The target is an IS200/IS605 family transposase from bacteria.

Target sequence: MPHRSFSKIYLHITWHTKENRPLIDQKSLKSLQQLVRIRCEIEREVQFITFGGYQNYVHLAVKIPPTLNISKWIGEIKGYTSHELTTRTQTKQFSWQEGYGVVSFSSRDFNMIVNYVENQEEHHQSNNLFDNLEKITE

Starting antibody Fv, with VH and VL each numbered sequentially: VH: EVQLQESGPGLVKPSQSLSLTCTVTGYSITGWFEWNWLRQLPGNKLEWMGYITTSGDTEYNPSLKRRISITRDTSKNQFFLQLNSVTTEDTATYYCARSRVSLVNYFSYWGQGTSVTVSS VL: DIQMTQTTSSLSASLGDRVTISCRASQDIDSMLNWYQQKPDGTVKLLIYYAQVLKSGVPSRFSGSGSGTDYSLTISNLDQDDIATYFCQQGYSEPFTFGGGTKLEIK

This is the structural model for those sequences.
Amino acid sequence: MPHRSFSKIYLHITWHTKENRPLIDQKSLKSLQQLVRIRCEIEREVQFITFGGYQNYVHLAVKIPPTLNISKWIGEIKGYTSHELTTRTQTKQFSWQEGYGVVSFSSRDFNMIVNYVENQEEHHQSNNLFDNLEKITE
Amino acid sequence: EVQLQESGPGLVKPSQSLSLTCTVTGYSITGWFEWNWLRQLPGNKLEWMGYITTSGDTEYNPSLKRRISITRDTSKNQFFLQLNSVTTEDTATYYCARSRVSLVNYFSYWGQGTSVTVSS
Amino acid sequence: DIQMTQTTSSLSASLGDRVTISCRASQDIDSMLNWYQQKPDGTVKLLIYYAQVLKSGVPSRFSGSGSGTDYSLTISNLDQDDIATYFCQQGYSEPFTFGGGTKLEIK
């Protein structure tokens, strides 16, 4: 029998290319967006919101179920995207840096977070960065 | 602030080519965006025509693919629309617009629009 | 091609009212639905993308909702500046397509 529960968990997730090298161009960013959306869609109760990035990092906003193993799931996304990107784009030196940053956000901050993710190039060029969104694990 | 401005002739004869220029200020067209042409046909019918990317790659609406060409001049920070073999059905207001590199395409900045009439 | 339908072509309301404009896609577009405002002078601005995300600088009295095939734009506390035609647009797949527009008038 299906079970009903209420869950509203939004995550902002970020990770970087190996050694912060500028390995992402416009074509590979489009590929990454498609690959990440696919990984979100195949995961039960995960809702893709948006994905953005720049030359050496990416940001993902999602809604997740409370049962999701976040660290395993992020690892799977990073492994999948690294493999597929190398194969599809013939980018021989593409790899992700170990680690990631994840923070939750409320529905009140939804617009601010999504706008931040969507406008990465403008935020970095204007030096308008949110420290809590740029942190990664260490 | 990014601004886009369309320019070109407002009257074109049938069977000729329509040529428009979009002049961009406040951002380089070699940056991380797609540079689009759209038009509004009579009856509020907005139509996406195509775009050119940072690398110069183009994508066109299949309905126009055999007649349309989008090009650019990066030294002048301009991109161009050419629509060949026009008919009166190509009478519209033409817009240039910037879109993001994103799975969902949305047009974040628009030019002010230029009216083009195709008639003899 | 994905058809976008705005069944209401014209809508009249009073200042301060709350209005809702509907948009339907011919297939599921996974919330990849955008809203635009076209002023009477022809200028166009993005209001909302991803169905519910308010573009920076857009007043919070604008909001979007919906999923799947059915989407709505809501304008609360209607203002004189809201006299415009509102378009939905799917950004899911090429060719990107627009609804027929809903013209909002203040009576």

Structures and effects on binding are all computed predictions, not measurements.

## Candidate 1

The edits are VH W32E and VL Y49N. VH W32 packs against target I24, D25, Q26, L29, Y54 and Q55, while framework VL Y49 lies against target V114 and E118 and hydrogen-bonds to N115. Owing to these edits, the complex is predicted to weaken greatly. No reliable pose emerges, plausibly because small polar side chains replace two broad packing surfaces.

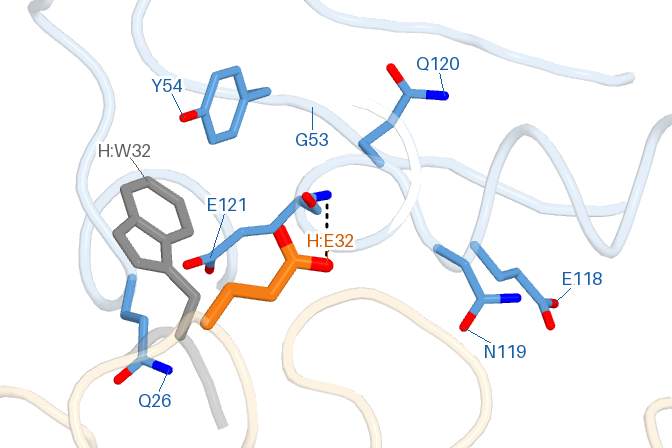
VH W32E near target Q26, Y54 and E121, with the old side chain gray, the new one orange and target residues blue. Each close-up shows one of several predicted models, with close polar atoms joined by dashes; some don't hold up in repeat predictions, and the text doesn't count them.

## Candidate 2

VL Y49A removes the ring beside target V114, and VL L54F alters a residue whose backbone hydrogen-bonds to target N111 and N115. Introduced into this binder, the pair is a major predicted setback. The Fv cannot be placed with confidence. Alanine offers little of tyrosine's packing, although phenylalanine may share the blame.

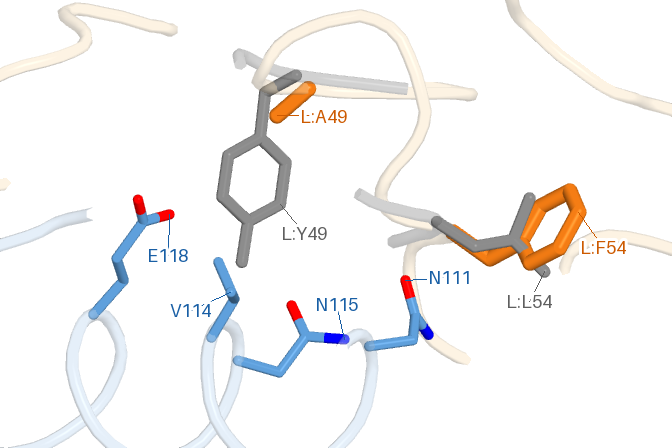
VL Y49A and L54F near target N111, V114, N115 and E118.

## Candidate 3

VL Y49N returns with VL K55T, at a lysine that only grazes target N115. When introduced, these edits sharply impair predicted binding. The pose is again uncertain, and the shared loss of VL Y49 in three candidates suggests that its ring matters.

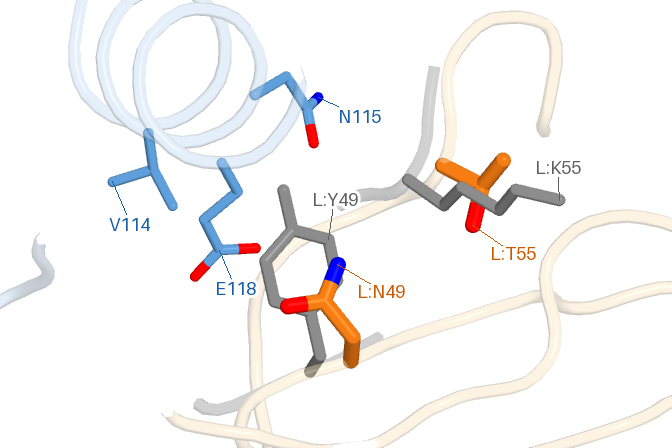
VL Y49N and K55T near target V114, N115 and E118.

## Candidate 4

VH W32K accompanies VH R100P. The tryptophan covers the patch around target L29; the arginine forms salt bridges with target E118 and E121 and hydrogen-bonds to N119 and the E118 backbone. Upon these edits, the complex is expected to form far less readily. No dependable pose remains. A charge may suit the partly nonpolar patch poorly, but the two effects cannot be separated.

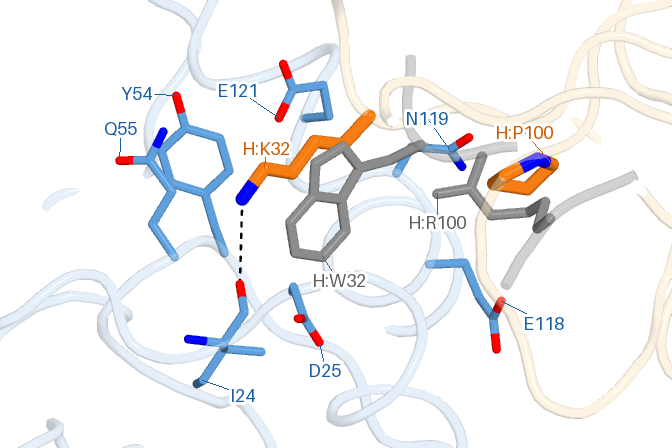
VH W32K and R100P near target Y54, E118, N119 and E121.

## Candidate 5

The edits are VH F33K and VL Y50T. VH F33 rests against target E121, with a backbone hydrogen bond to Q26, and VL Y50 packs against and hydrogen-bonds to target E118. Owing to this pair, the modelled complex strengthens, and it becomes the working design.

VH K33 keeps the backbone bond and forms salt bridges with target E121 and E122, while VH Y27 gains packing against E121. VL T50 has no lasting contact. Lysine probably suits this acidic patch better than phenylalanine, though neither edit is tested alone.

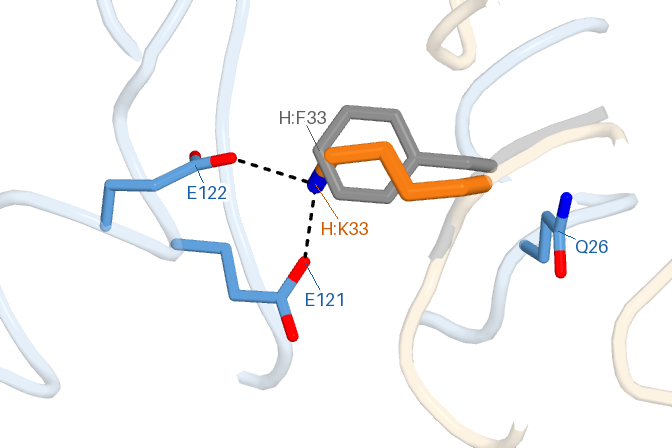
VH F33K near target Q26, E121 and E122.

## Candidate 6

VH W32V and R98E join VL D30E and V53A. VH W32 covers the target L29 patch and now bonds to E121 through its backbone. VH R98 pairs with target E122, VL D30 pairs with target R37 near E41, and VL V53 touches target V114. Together, the edits are a severe setback for predicted binding. No convincing pose is found; placing a negative charge opposite E122 is one plausible cause among several.

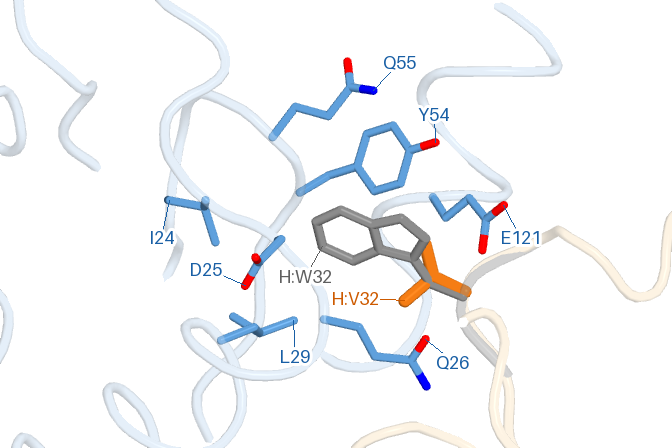
VH W32V, laid onto the earlier design's pose, near target Q26, L29 and Y54.

## Candidate 7

VH W32M replaces the same tryptophan, and VH S55D changes a serine with no persistent target contact. When introduced, these edits improve predicted binding, and both enter the working design.

VH M32 packs against target D25, Q26, L29 and Y54, giving up I24, Q55 and E121. VH D55 brushes target Q26, against which VH T53 now packs. A long, flexible, nonpolar side chain may fit here better than charged or short ones, although the aspartate could also contribute.

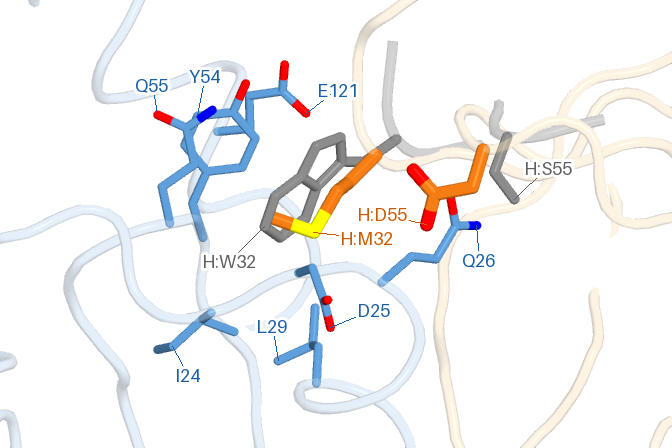
VH W32M and S55D near target D25, Q26, L29 and Y54.

## Candidate 8

The edits are VH Y27P, V101Q, L103G and Y106F. VH Y27 and Y106 hydrogen-bond to target E121 and E118, respectively. VH V101 packs against target Q26, L29 and K30, with a backbone bond to Q33, and VH L103 against target Q33, Q34, R37 and F48. Upon these edits, the complex is predicted to form much less readily. The pose is unresolved, perhaps because two hydroxyls and much of CDR-H3's nonpolar packing disappear together.

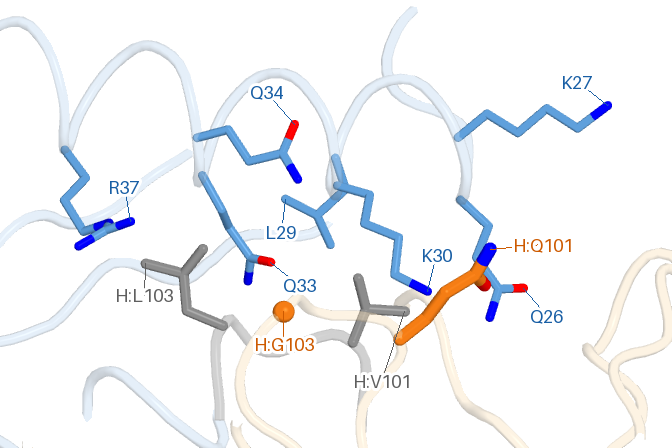
VH V101Q and L103G, laid onto the earlier design's pose, near target L29, K30, Q33 and R37.

## Candidate 9

VH M32W and VL T50Y restore two starting residues. The methionine lies against target L29 and its neighbors, while the threonine makes no steady contact. Owing to these reversions, the computed complex weakens.

VH W32 regains its broader contacts, but VL Y50 merely skims target I49. VH T53 loses its packing against target Q26, and VH Y51 its hydrogen bond to target K30. The larger rings may shift CDR-H2 away from the target.

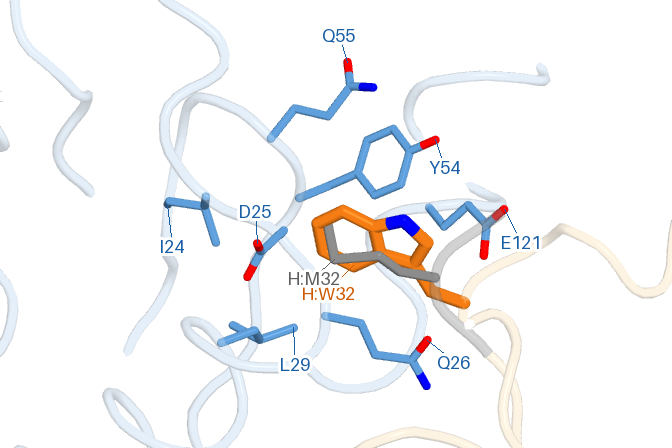
VH M32W near target I24, L29, Y54 and Q55.

## Candidate 10

VH V101L enlarges the valine against target L29 and K30, and VH S102D replaces a serine hydrogen-bonded to target E118. Introduced here, the pair is a large predicted setback. No trustworthy pose results. Aspartate would probably repel E118, and leucine may crowd the valine's site.

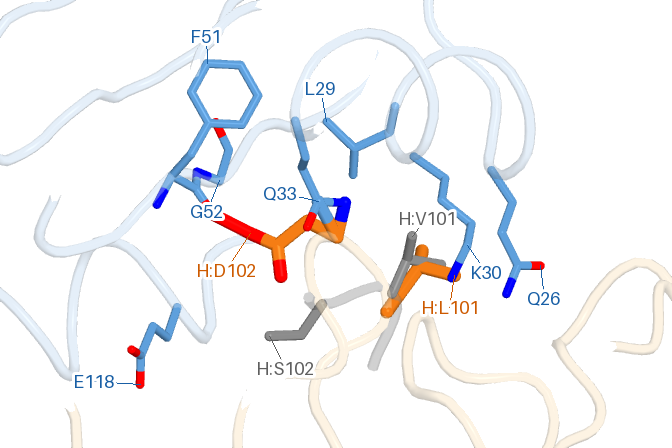
VH V101L and S102D near target L29, K30, Q33 and E118.

## Candidate 11

VH Y27Q and Y106F replace the tyrosines hydrogen-bonded to target E121 and E118, respectively. When introduced, they greatly impair modelled binding.

VH Q27 only grazes target E121 and E122, and VH F106 scarcely reaches E118. A new backbone bond from VH M32 to target E121 apparently cannot make up for losing both hydroxyls.

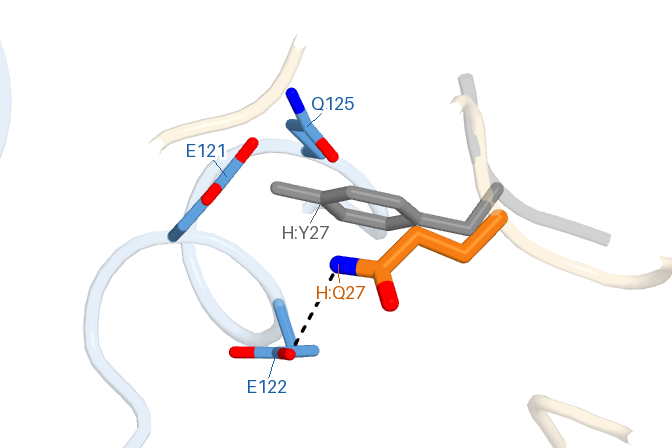
VH Y27Q near target E121, E122 and Q125.

## Candidate 12

VH Y27R replaces the tyrosine against target E121, and VL V53L the valine against target V114. Upon these edits, the complex is expected to form far less readily.

VH R27 packs against target E122 without a salt bridge, and VL L53 moves to target F110. VH L103 and VL L54 and S56 gain contacts, but VH Y51, T54 and D57 lose bonds to target K30, Q26 and K27, respectively. This suggests that the Fv shifts at CDR-H2's expense.

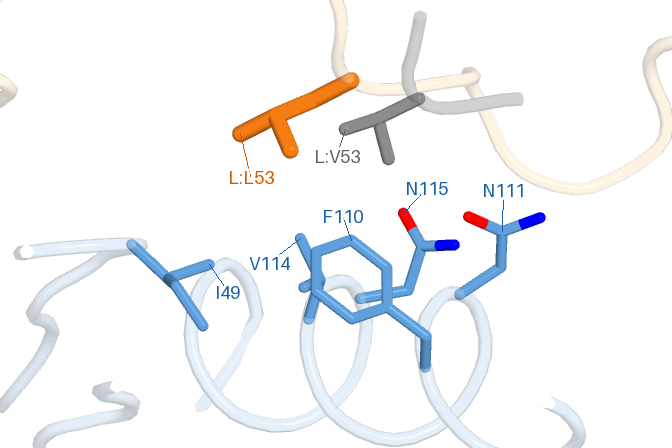
VL V53L near target F110, N111 and V114.

## Candidate 13

VH S102D, at the serine bonded to target E118, returns with VL L54V, at the leucine whose backbone bonds to target N115. Owing to these edits, the predicted complex weakens markedly. The placement is unreliable, and a second such result with VH D102 supports repulsion from E118 without isolating it.

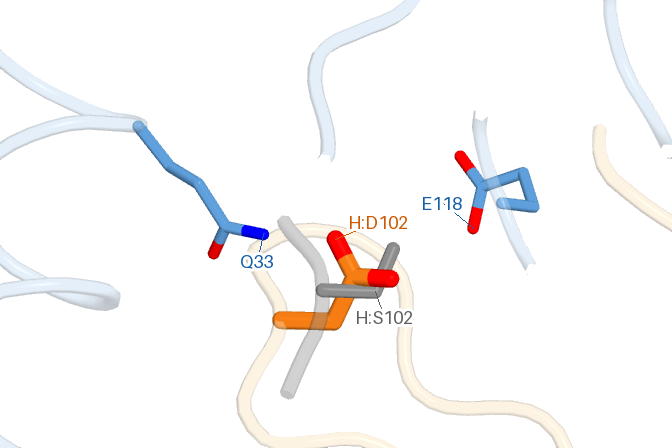
VH S102D, laid onto the earlier design's pose, near target Q33 and E118.

## Candidate 14

The edits are VL Y49Q and L54Q. Both old residues hydrogen-bond to target N115, and the tyrosine also packs against V114, N115 and E118. Introduced into this binder, the pair is a setback for predicted binding.

VL Q54 keeps the backbone bond, while VL Q49 bonds to target E118, which VH S102 no longer engages. VH M32 gains a backbone bond to target E121. Glutamine seems unable to replace the ring's packing.

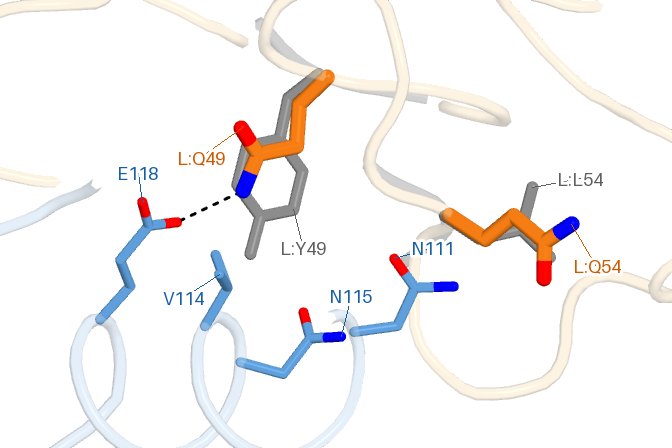
VL Y49Q and L54Q near target V114, N115 and E118.

## Candidate 15

VH L103W enlarges the leucine beside target R37 and F48, and VL V53Q puts a polar group at the target V114 contact. When introduced, these edits strongly impair computed binding. No firm pose is obtained, possibly because both sites prefer compact nonpolar residues.

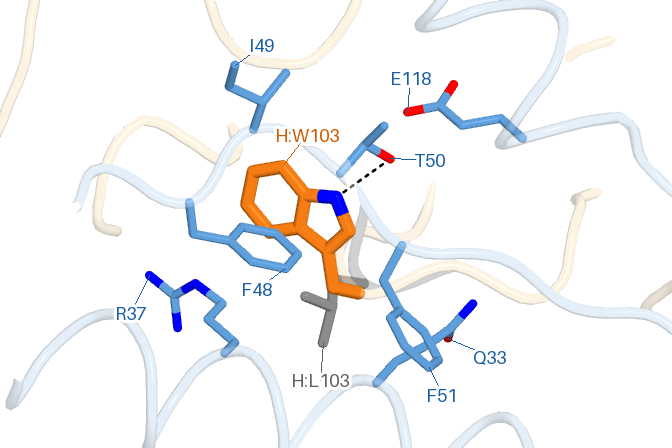
VH L103W near target Q33, R37 and F48.

## Candidate 16

VH T54S and R100P accompany VL Q52K and E94S. VH T54 bonds to target Q26 through its backbone, and VH R100 forms a salt bridge and other contacts with target E118. VL Q52 brushes target F110 and N111, while VL E94 has no steady contact. Upon these edits, the complex is predicted to form more readily, and all four enter the working design.

VH S54 adds a second hydrogen bond to target Q26, and VL K52 packs against target F110. VH P100 only skims target E118, and VL S94 remains uninvolved. VH K33 loses its bridge to target E121, VH Y51 loses its bond to K30, and VH D55 approaches the like-charged D25. These mixed changes do not fully explain the gain. Proline may stiffen CDR-H3 usefully, and its tolerance here casts suspicion on VH W32K in candidate 4.

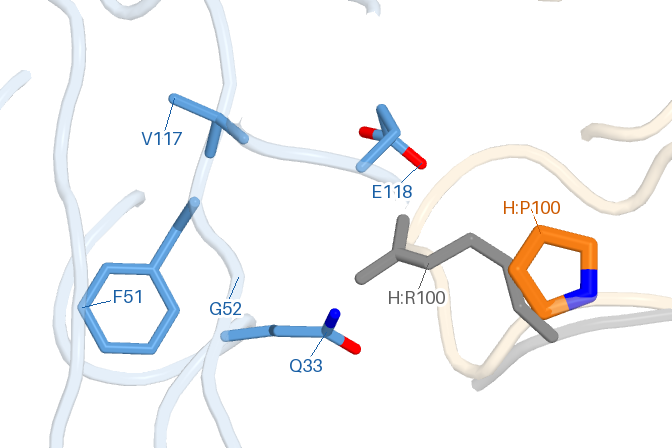
VH R100P near target Q33, F51, V117 and E118.

## Candidate 17

VH P100Y and VL S56Q change residues that lightly touch target E118 and N115, respectively. Owing to these edits, the modelled complex weakens greatly. No credible pose emerges. The old contacts explain little, though tyrosine might crowd the interface or change the loop's shape.

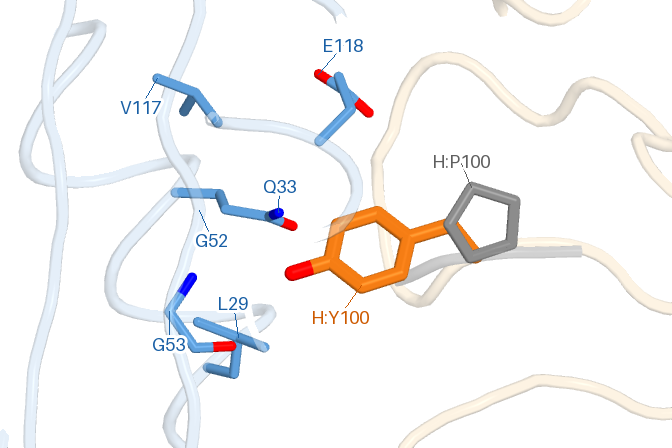
VH P100Y, laid onto the earlier design's pose, near target L29, Q33, V117 and E118.

## Final design and target preferences

Candidate 16 is the best overall, with a confidently modelled interface and far better predicted binding than the start. It carries VH W32M, F33K, T54S, S55D and R100P, and VL Y50T, Q52K and E94S.

Final sequence: VH: EVQLQESGPGLVKPSQSLSLTCTVTGYSITGMKEWNWLRQLPGNKLEWMGYITSDGDTEYNPSLKRRISITRDTSKNQFFLQLNSVTTEDTATYYCARSPVSLVNYFSYWGQGTSVTVSS VL: DIQMTQTTSSLSASLGDRVTISCRASQDIDSMLNWYQQKPDGTVKLLIYTAKVLKSGVPSRFSGSGSGTDYSLTISNLDQDDIATYFCQQGYSSPFTFGGGTKLEIK

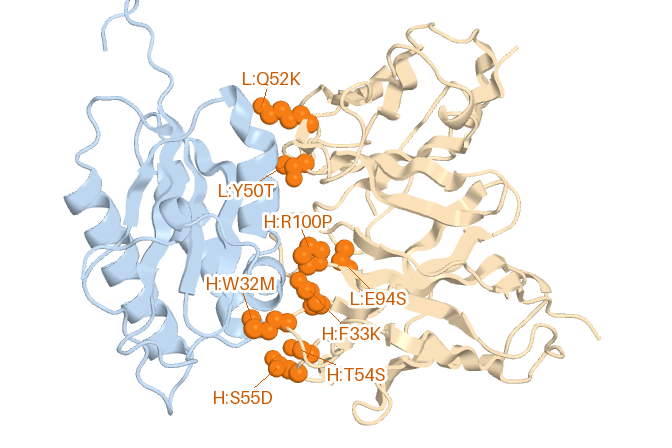
The whole final complex, with the target pale blue, the binder pale orange and side chains differing from the start as orange spheres.

Because edits always come in groups, preferences at single positions are inferences. Along target D25 to R37, the predictions favor fitted nonpolar side chains: methionine at VH 32, valine at VH 101 and leucine at VH 103. Around these, VH S54 hydrogen-bonds to target Q26, and the acidic VH E34, VH D57 and VL D30 pair with target K30, K27 and R37, respectively.

The target's acidic E118, E121 and E122 favor hydroxyls at VH Y27, S102 and Y106 and positive charges at VH K33 and R98. VH 100 accepts proline and need not be charged. Near target F110 to N115, the predictions favor aromatic VL Y49 and compact VL V53, alongside VL K52 packing and the VL L54 backbone bond.

They disfavor acids facing the target's glutamates, charged or short residues at VH 32, extra bulk at VH 101 or 103, and removal of the tyrosines at VH 27, VH 106 and VL 49.